Target sequence, an Activator of Hsp90 ATPase 1 family protein from Actinomycetes (possibly one domain of it): MGHTDVGRAVIDAPPDEVFAALVDEQARTVWLPPAGMTGRFAWFDARPGGGYRMTLTYDDASTPGKSGANTDVVEVRFASVDRPRRIVEEAGFVSDDPDLSGTMAMTWSLEPVGGGTLVTITATDVPDGISTEDHLAAFASTLNNLDQYVTSRR

Starting sequence of the 72-residue minibinder: MPDKGSKIITQEEYERFEKIGRSWAERKARGEPIDEAEVRREFQAVVDEVAPDNPARKAALKYLGEEFIKQL

Predicted complex (target, then binder):
Amino acid sequence: MGHTDVGRAVIDAPPDEVFAALVDEQARTVWLPPAGMTGRFAWFDARPGGGYRMTLTYDDASTPGKSGANTDVVEVRFASVDRPRRIVEEAGFVSDDPDLSGTMAMTWSLEPVGGGTLVTITATDVPDGISTEDHLAAFASTLNNLDQYVTSRR
Amino acid sequence: MPDKGSKIITQEEYERFEKIGRSWAERKARGEPIDEAEVRREFQAVVDEVAPDNPARKAALKYLGEEFIKQL
């Protein structure tokens, strides 16, 4: 069965500015890939019922990816988009590995805290093939990228 | 481990704040008055313990503590 992983960061920008980065394709290309990876969208539509397909490529070509070669390919559906506070994504890896099968839910919650935003990523039904340690490291890397993206634009 | 420039809040840190908030909410439900200064001191003690030498993390944790206080 799957498991739950939670990552949190406080970003020094208001929820509207953070949310804008969550729904912008060009922004997501810059901040979403964890350190050591680059990403490219085959398509992106951040409306409810829309989605995206992203290929994440490890910078180290010898690192085995979850989708073959040195890549992770994910498909995501935006189950809800509630600006500026919450996005629910339904995500799956494009992979033949049964330990990566299934759909996980990725909930992005944005709460105002002082002059900034508490961003919480809650991933539920996370496949057994993704360890909590690795997933939390990816969340921290992605959240640091998001912080830098948003705050550098102020 | 969050360190330089990182504003990551760990699950353990969040749970410590949540426990303080819950404790005061339970006391309020029993009819005890809320001493905001004492509540703030309890959150500040956690901030000082978990982020003694990291101003960015201190600021992030203080923002979080103030949000819990607002909810009391």
């Amino acid at each position: 069965m799957g498991h739950t992983d939670v990552g949190r960061a406080v970003i020094d920008a208001p929820p509207d500015e953070v949310f804008a980065a969550l729904v912008d394709e060009q922004a997501r290309t810059v901040w979403l890939p964890p350190a050591g990876m680059t990403g490219r969208f085959a398509w992106f539509d951040a409306r409810p019922g829309g989605g995206y397909r992203m290929t994440l490529t490890y910078d180290d070509a010898s690192t085995p990816g979850k989708s073959g070669a040195n890549t992770d390919v994910v498909e995501v559906r935006f189950a809800s988009v509630d600006r500026p506070r919450r996005i629910v994504e339904e995500a799956g890896f494009v992979s033949d590995d049964p330990d990566l099968s299934g759909t996980m839910a990725m909930t992005w919650s944005l709460e105002p805290v002082g002059g900034g935003t508490l961003v919480t990523i809650t991933a539920t039904d996370v496949p057994d093939g993704i360890s909590t340690e690795d997933h939390l490291a990816a969340f921290a890397s992605t959240l640091n990228n998001l912080d830098q993206y948003v705050t550098s634009r102020r | 481990m969050p360190d330089k420039g990182s504003k990551i809040i760990t699950q353990e840190e969040y749970e410590r704040f949540e426990k303080i908030g819950r404790s005061w909410a339970e006391r309020k439900a029993r009819g005890e008055p809320i001493d905001e200064a004492e509540v703030r001191r309890e959150f500040q003690a956690v901030v000082d313990e978990v982020a003694p030498d990291n101003p960015a993390r201190k600021a992030a944790l203080k923002y979080l503590g103030e949000e819990f206080i607002k909810q009391l």

The site on the target combines strand residues (V6, R8, A9, V10, E111, P112, V113, L118), a helical patch (A140, L143, N144, D147) and loop residues D12 and G114. The binder meets it with an N-terminal loop and helices 1 and 3. All structures and outcomes here are computed by a structure prediction model, and no binding was measured. Each step makes substitutions in the working design, the best-ranked binder so far.

Step 1. What follows from Y14L and Y63A, which replace a helix 1 tyrosine lying against target R8 and a helix 3 tyrosine against target V113?

Prediction: The variant ranks far worse, and the start remains the working design. The binder cannot be placed reliably, so there are no contacts to show which substitution is responsible.

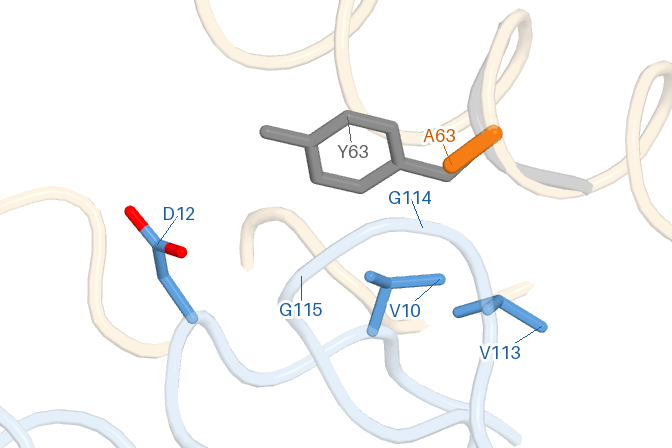
Y63A laid onto the working design's pose near target V10 and V113, with the old side chain gray, the new one orange and target residues blue. Dashes in these pictures mark polar contacts in a single prediction; the text follows the consensus of the predictions, so the two can differ.

Step 2. Binder S6 grazes target N144, binder E13 has no lasting contact, and binder Y14 rests on target R8. How do S6R, E13D and Y14W fare?

Prediction: Predicted affinity is about the same, and none is kept. The larger W14 ring also reaches target L118, while binder R6 and D13 find no steady partner. Binder I8 loses target L143, which may offset any gain.

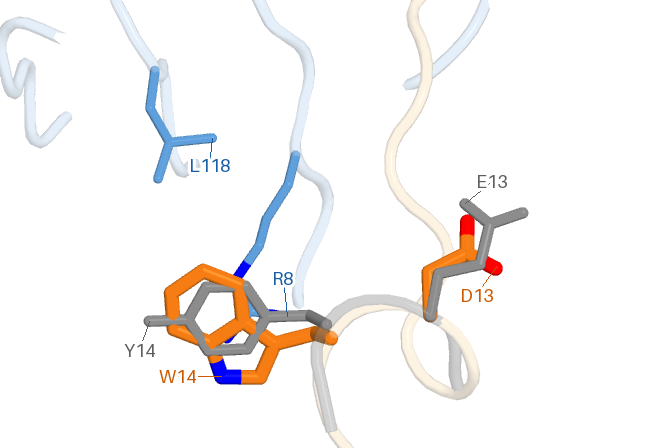
Y14W and E13D, with target R8 and L118.

Step 3. What happens when G5N, at a loop position with no steady contact, joins Y63A, which removes the ring beside target V113?

Prediction: The pair ranks better and enters the working design. Binder N5 brushes target A140 and S141, and A63 only just reaches target V113. Such light contacts explain little, though tyrosine may be too bulky here.

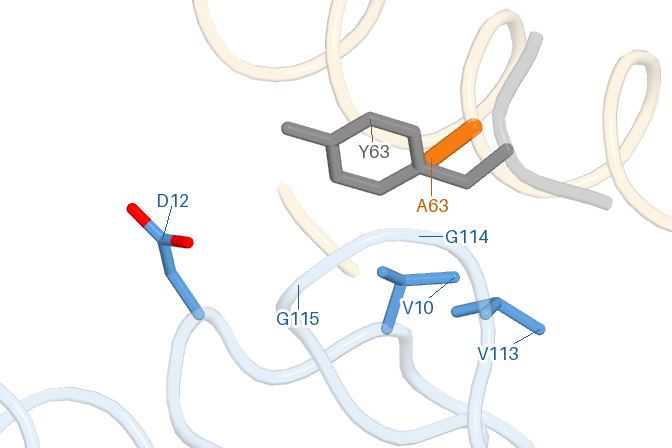
Y63A, with target V10, V113 and G114.

Step 4. In helix 3, A60 sits against target V10 and A63 skims target V113. What do A60V and A63Y do?

Prediction: Predicted affinity falls sharply, so both alanines stay. Binder V60 still meets target V10, and Y63 leans on target G114. Binder I9 loses target V10, and binder E67 comes near the like-charged target E111. The added bulk may shift how the helix sits.

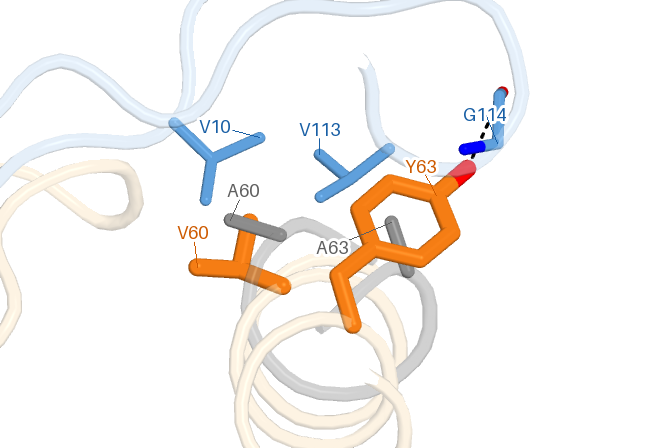
A63Y and A60V, with target V10, V113 and G114.

Step 5. Binder I8 nestles against target A140 and L143, Q11 hydrogen-bonds to target R8, and A63 grazes target V113. What is expected of I8W, Q11W and A63W?

Prediction: They are expected to hurt greatly and are dropped. No dependable binding arrangement emerges. The large indole rings may not fit, but their separate effects are unknown.

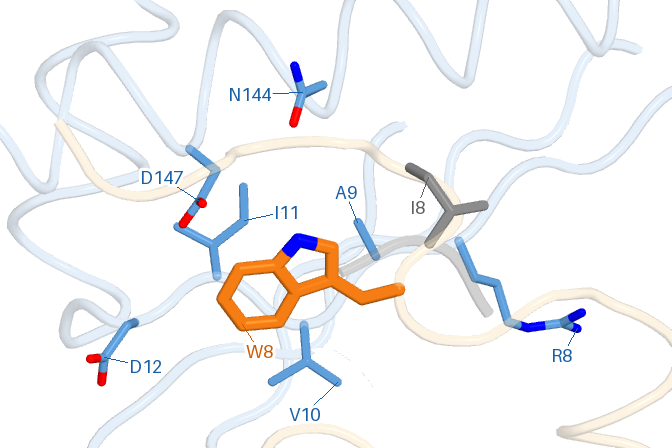
I8W laid onto the working design's pose, near target A9, V10 and N144.

Step 6. How does the binder rank with I8H, L64M and E67R, given that I8 contacts target A140 and L143, L64 brushes target L118, and E67 lies along target V113?

Prediction: It ranks worse, and the working design stands. Binder R67 adds a salt bridge to target E111, and M64 remains marginal. However, H8 retains only target A140, and binder I9 loses target V10. Poorer hydrophobic packing in the loop probably outweighs the new charge pair.

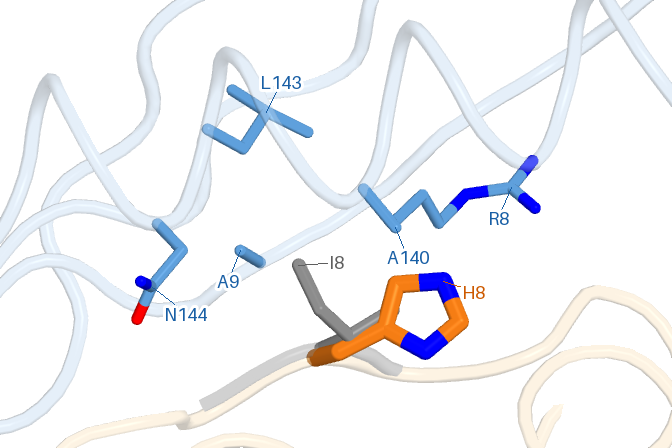
I8H, with target A140, L143 and N144.

Step 7. Binder K7 pairs its backbone with target V10 and forms a salt bridge with target D147. Binder I9 pairs its backbone with target R8 and touches target V10, while Y14 lies on target R8. What comes of K7Y, I9V and Y14L?

Prediction: Predicted affinity is far lower, and the set is discarded. The binder's placement is uncertain. Tyrosine cannot supply the lysine's charge, and Y14L also appears in step 1, so either could contribute, as could the shorter side chain at position 9.

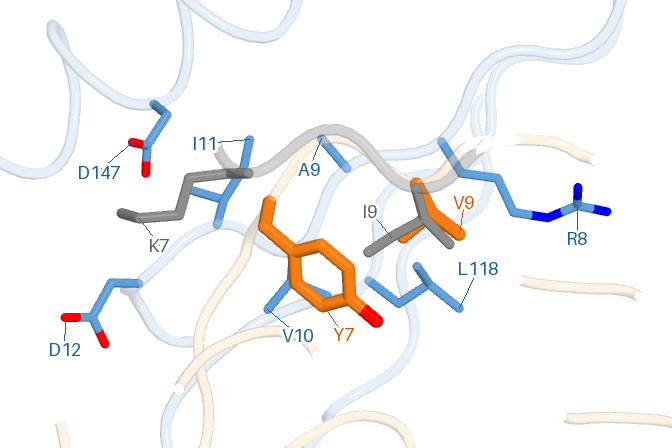
K7Y and I9V laid onto the working design's pose, near target R8, V10 and D147.

Step 8. Suppose K7R changes the partner of target V10 and D147, while A60V and A63Y replace the alanines facing target V10 and V113. What results?

Prediction: This combination is expected to reduce affinity greatly and is not kept. Binder R7 holds the backbone pairing but lies against target V10 and D12, without the salt bridge. Binder V60 touches target V10, Y63 meets target V113 and G114, and E67 again nears target E111. The helix substitutions already rank far worse in step 4, so arginine's own effect is unclear.

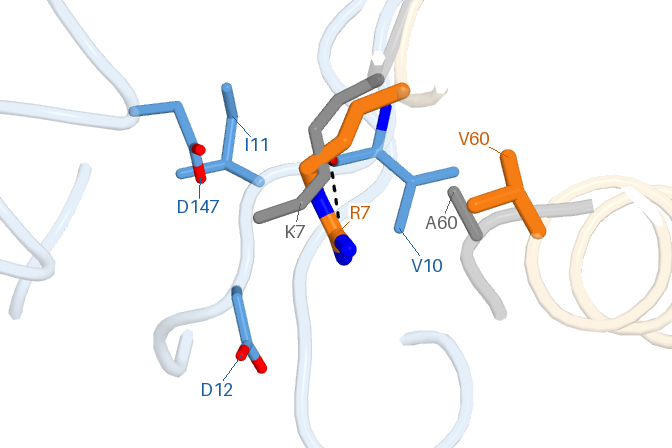
K7R and A60V, with target V10, D12 and D147.

Step 9. What about K7F and Q11I, replacing the lysine bridged to target D147 and the glutamine hydrogen-bonded to target R8?

Prediction: The variant ranks far worse and is set aside. Its modelled complex is unreliable. Neither nonpolar side chain can make the original polar interaction, which plausibly explains the result.

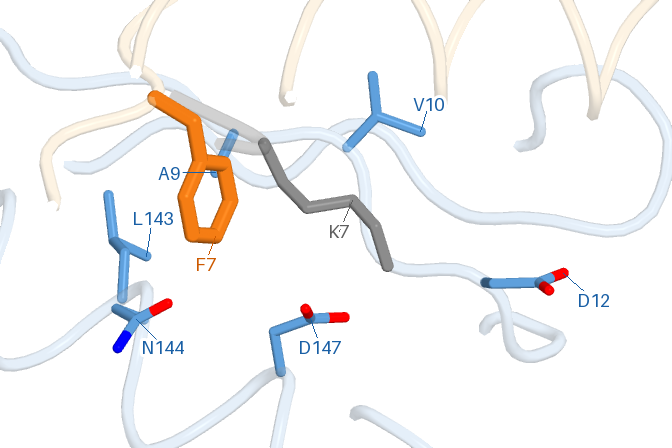
K7F, with target V10, N144 and D147.

Step 10. Binder N5 lightly touches target A140 and S141, and A29 in helix 1 has no stable target contact. Where do N5H and A29G leave the design?

Prediction: Its rank is essentially unchanged, and neither is adopted. Binder H5 grazes target N144 and G29 gains no partner, suggesting that both positions are peripheral.

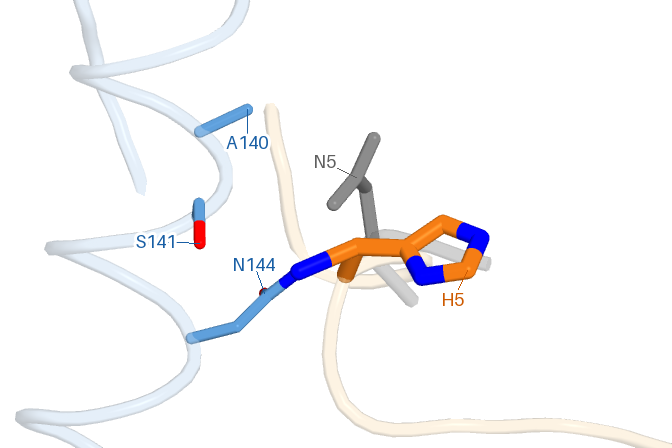
N5H, with target A140, S141 and N144.

Step 11. What is the effect of D53E, in a loop without steady target contact, together with A60V, opposite target V10?

Prediction: Predicted affinity stays about level, and the working design is unchanged. Binder E53 remains unengaged, V60 keeps target V10, and I8 loses target L143. Valine thus seems tolerable, which points to Y63, alone or combined with V60, as the trouble in steps 4 and 8.

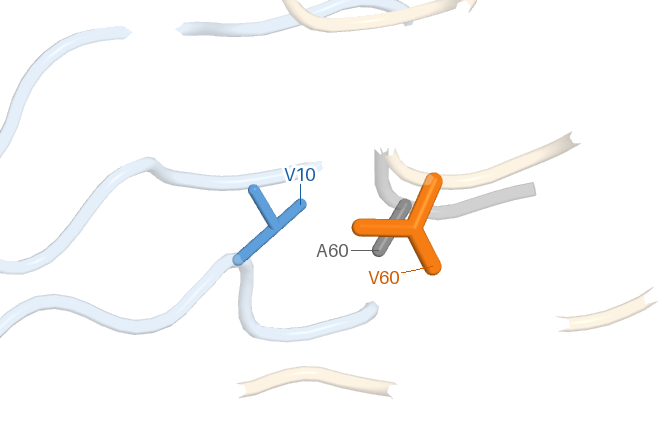
A60V, with target V10.

Step 12. In the binder's loop, K7 engages target V10 and D147, I8 meets target A140 and L143, and I9 meets target R8 and V10. How do K7N, I8F and I9S perform?

Prediction: Predicted affinity falls steeply, and the existing loop is retained. The model settles on no trustworthy arrangement. Lost charge, extra bulk and reduced hydrophobic surface could each disturb the pairing with the target strand.

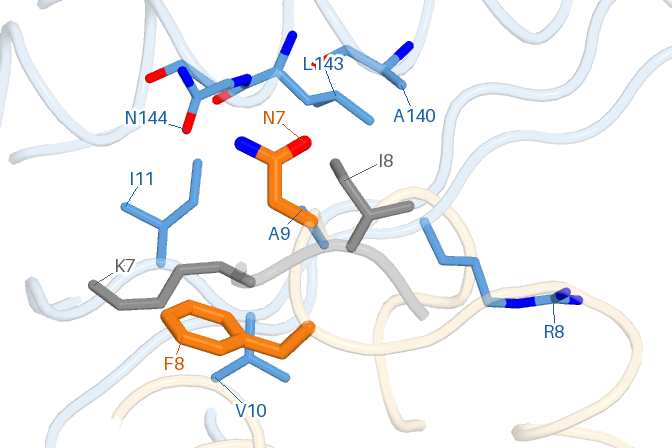
I8F and K7N laid onto the working design's pose, near target V10, A140 and L143.

Step 13. With binder Y14 against target R8 and binder E67 against target V113, what do Y14W and E67D bring?

Prediction: They are expected to enhance affinity, and both are carried forward. Binder W14 spans target R8 and L118, while D67 keeps target V113 but sits near the negative target E111. Tryptophan brings no net gain in step 2, so the shorter side chain at 67 may matter, despite its charge.

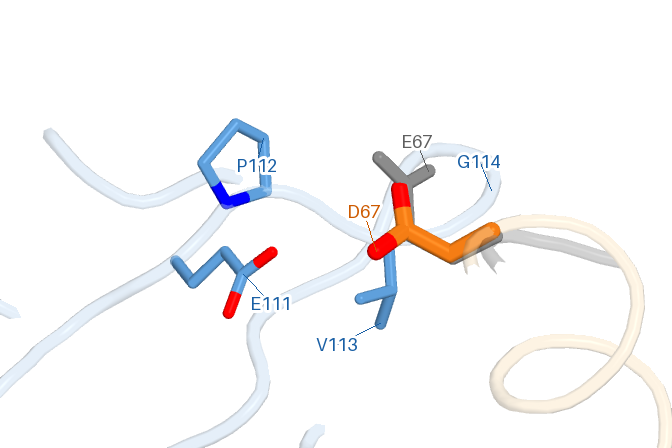
E67D, with target E111 and V113.

Step 14. Binder K4 now makes a backbone hydrogen bond to target N144, and Q11 hydrogen-bonds to target R8. How do K4M and Q11E compare?

Prediction: Predicted affinity is lower, so neither stays. Binder E11 forms a salt bridge with target R8 and K7 gains packing against target V10, but M4 only skims target N144. The lost hydrogen bond, or the cost of stripping water from a carboxylate, may exceed the gains.

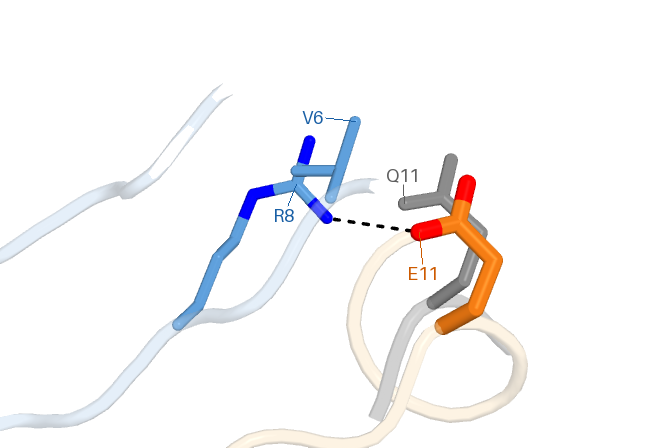
Q11E, with target V6 and R8.

Step 15. What if R30A changes a helix 1 residue lacking steady target contact, and D67E lengthens the acid beside target E111 and V113?

Prediction: The pair is expected to hurt and is left behind. Binder E67 has the same neighbours, A30 stays out of the interface, and A63 settles against target V113. The contacts do not explain the drop. It fits a preference for the shorter acid, though R30A could also contribute.

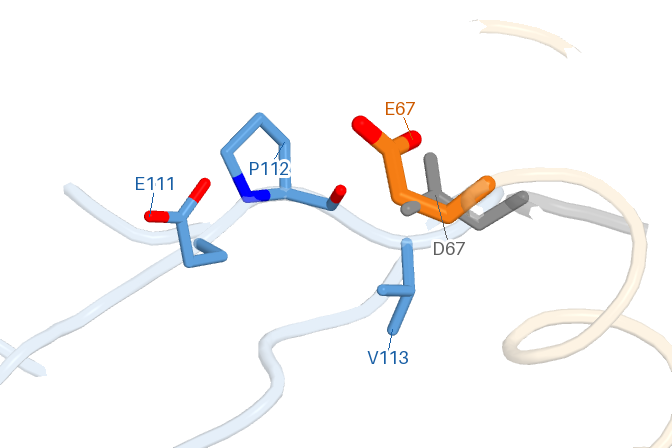
D67E, with target E111, P112 and V113.

Step 16. Binder W14 covers target R8 and L118, D67 adjoins target E111 and V113, and Q71 in helix 3 hydrogen-bonds to target E111. What follows from W14Y, D67G and Q71R?

Prediction: Predicted affinity rises, and this becomes the working design. Binder Y14 keeps both partners, G67 brushes target P112, V113 and G114, and R71 forms a salt bridge with target E111. Binder A63 and L64 close onto target V113 and L118 respectively, although K4 loses its hydrogen bond. Removing an acid and adding a base near target E111 probably helps helix 3 sit snugly, but no substitution is tested alone.

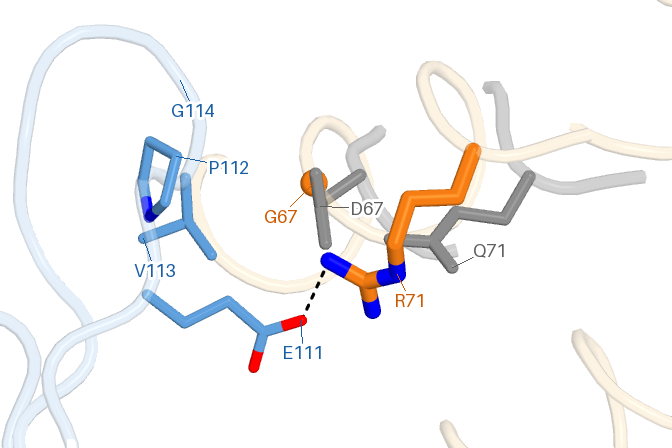
D67G and Q71R, with target E111, P112, V113 and G114.

Step 17. How do Q11D and A63T rank, replacing the glutamine bonded to target R8 and the alanine against target V113?

Prediction: They rank worse and are not retained. Binder D11 makes a salt bridge with target R8, and T63 touches target V10 and V113. As in step 14, an acid at 11 may not repay its desolvation, and the branched threonine may suit a helix less well than alanine.

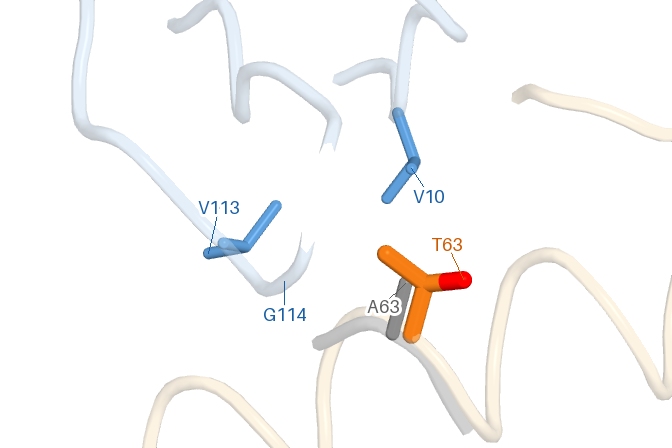
A63T, with target V10, V113 and G114.

Step 18. Binder A60 rests on target V10, and R71 pairs with target E111. What happens with A60M and R71H?

Prediction: Predicted affinity is much lower, and the working design holds. Binder M60 still contacts target V10, but H71, probably uncharged, hardly reaches target E111. Binder I9 loses target V10, and A63 loses target V113. Both the missing salt bridge and crowding by methionine are plausible causes.

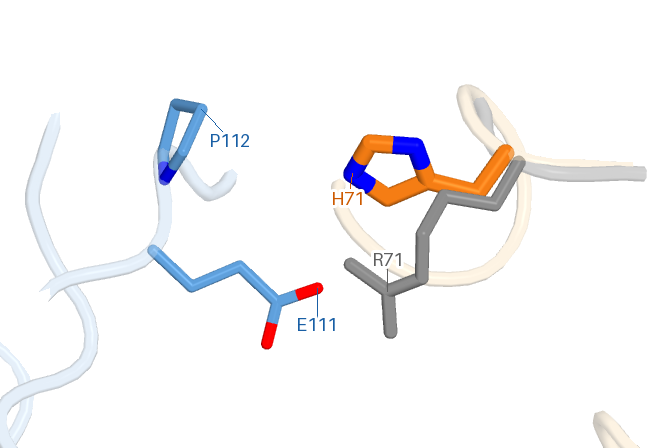
R71H, with target E111 and P112.

The best design overall comes from step 16. It carries G5N, Y63A, E67G and Q71R relative to the start, ranks far better than that design, and has a confidently predicted interface.

Final sequence: MPDKNSKIITQEEYERFEKIGRSWAERKARGEPIDEAEVRREFQAVVDEVAPDNPARKAALKALGEGFIKRL

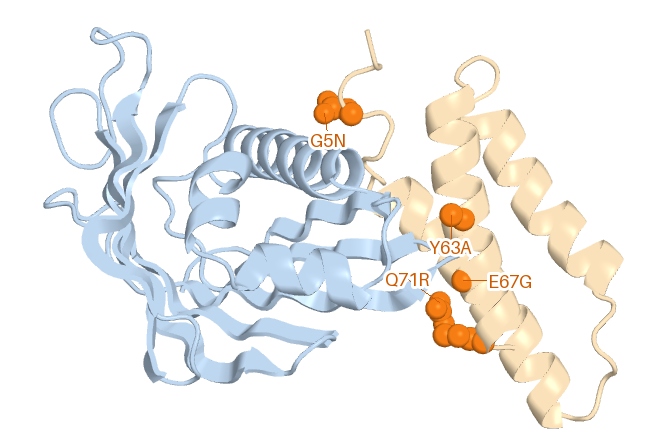
The whole final complex, with the target pale blue, the binder pale orange and side chains that differ from the start as orange spheres.

The predictions favor a binder loop that pairs its backbone with target R8 and V10. In that loop, they favor K7 for a salt bridge to target D147, aliphatic I8 against target A140 and L143, and I9 against target R8 and V10. Binder N5 hydrogen-bonds to target N144 in the final model, though this position seems less demanding. In helix 1, the preference is for neutral, polar Q11 beside target R8 and an aromatic residue at 14, tyrosine or tryptophan, over target R8 and L118.

Along helix 3, the predictions favor small side chains at 60, 63 and 67 facing target V10 and V113, L64 against target L118, and positive R71 beside target E111. They disfavor variants that replace binder residues 7 to 9, or that put an acid or a hydrophobic residue at 11, leucine at 14, methionine at 60, a large ring at 63 or histidine at 71. Because the substitutions come in groups, each of these preferences is an inference from combined changes.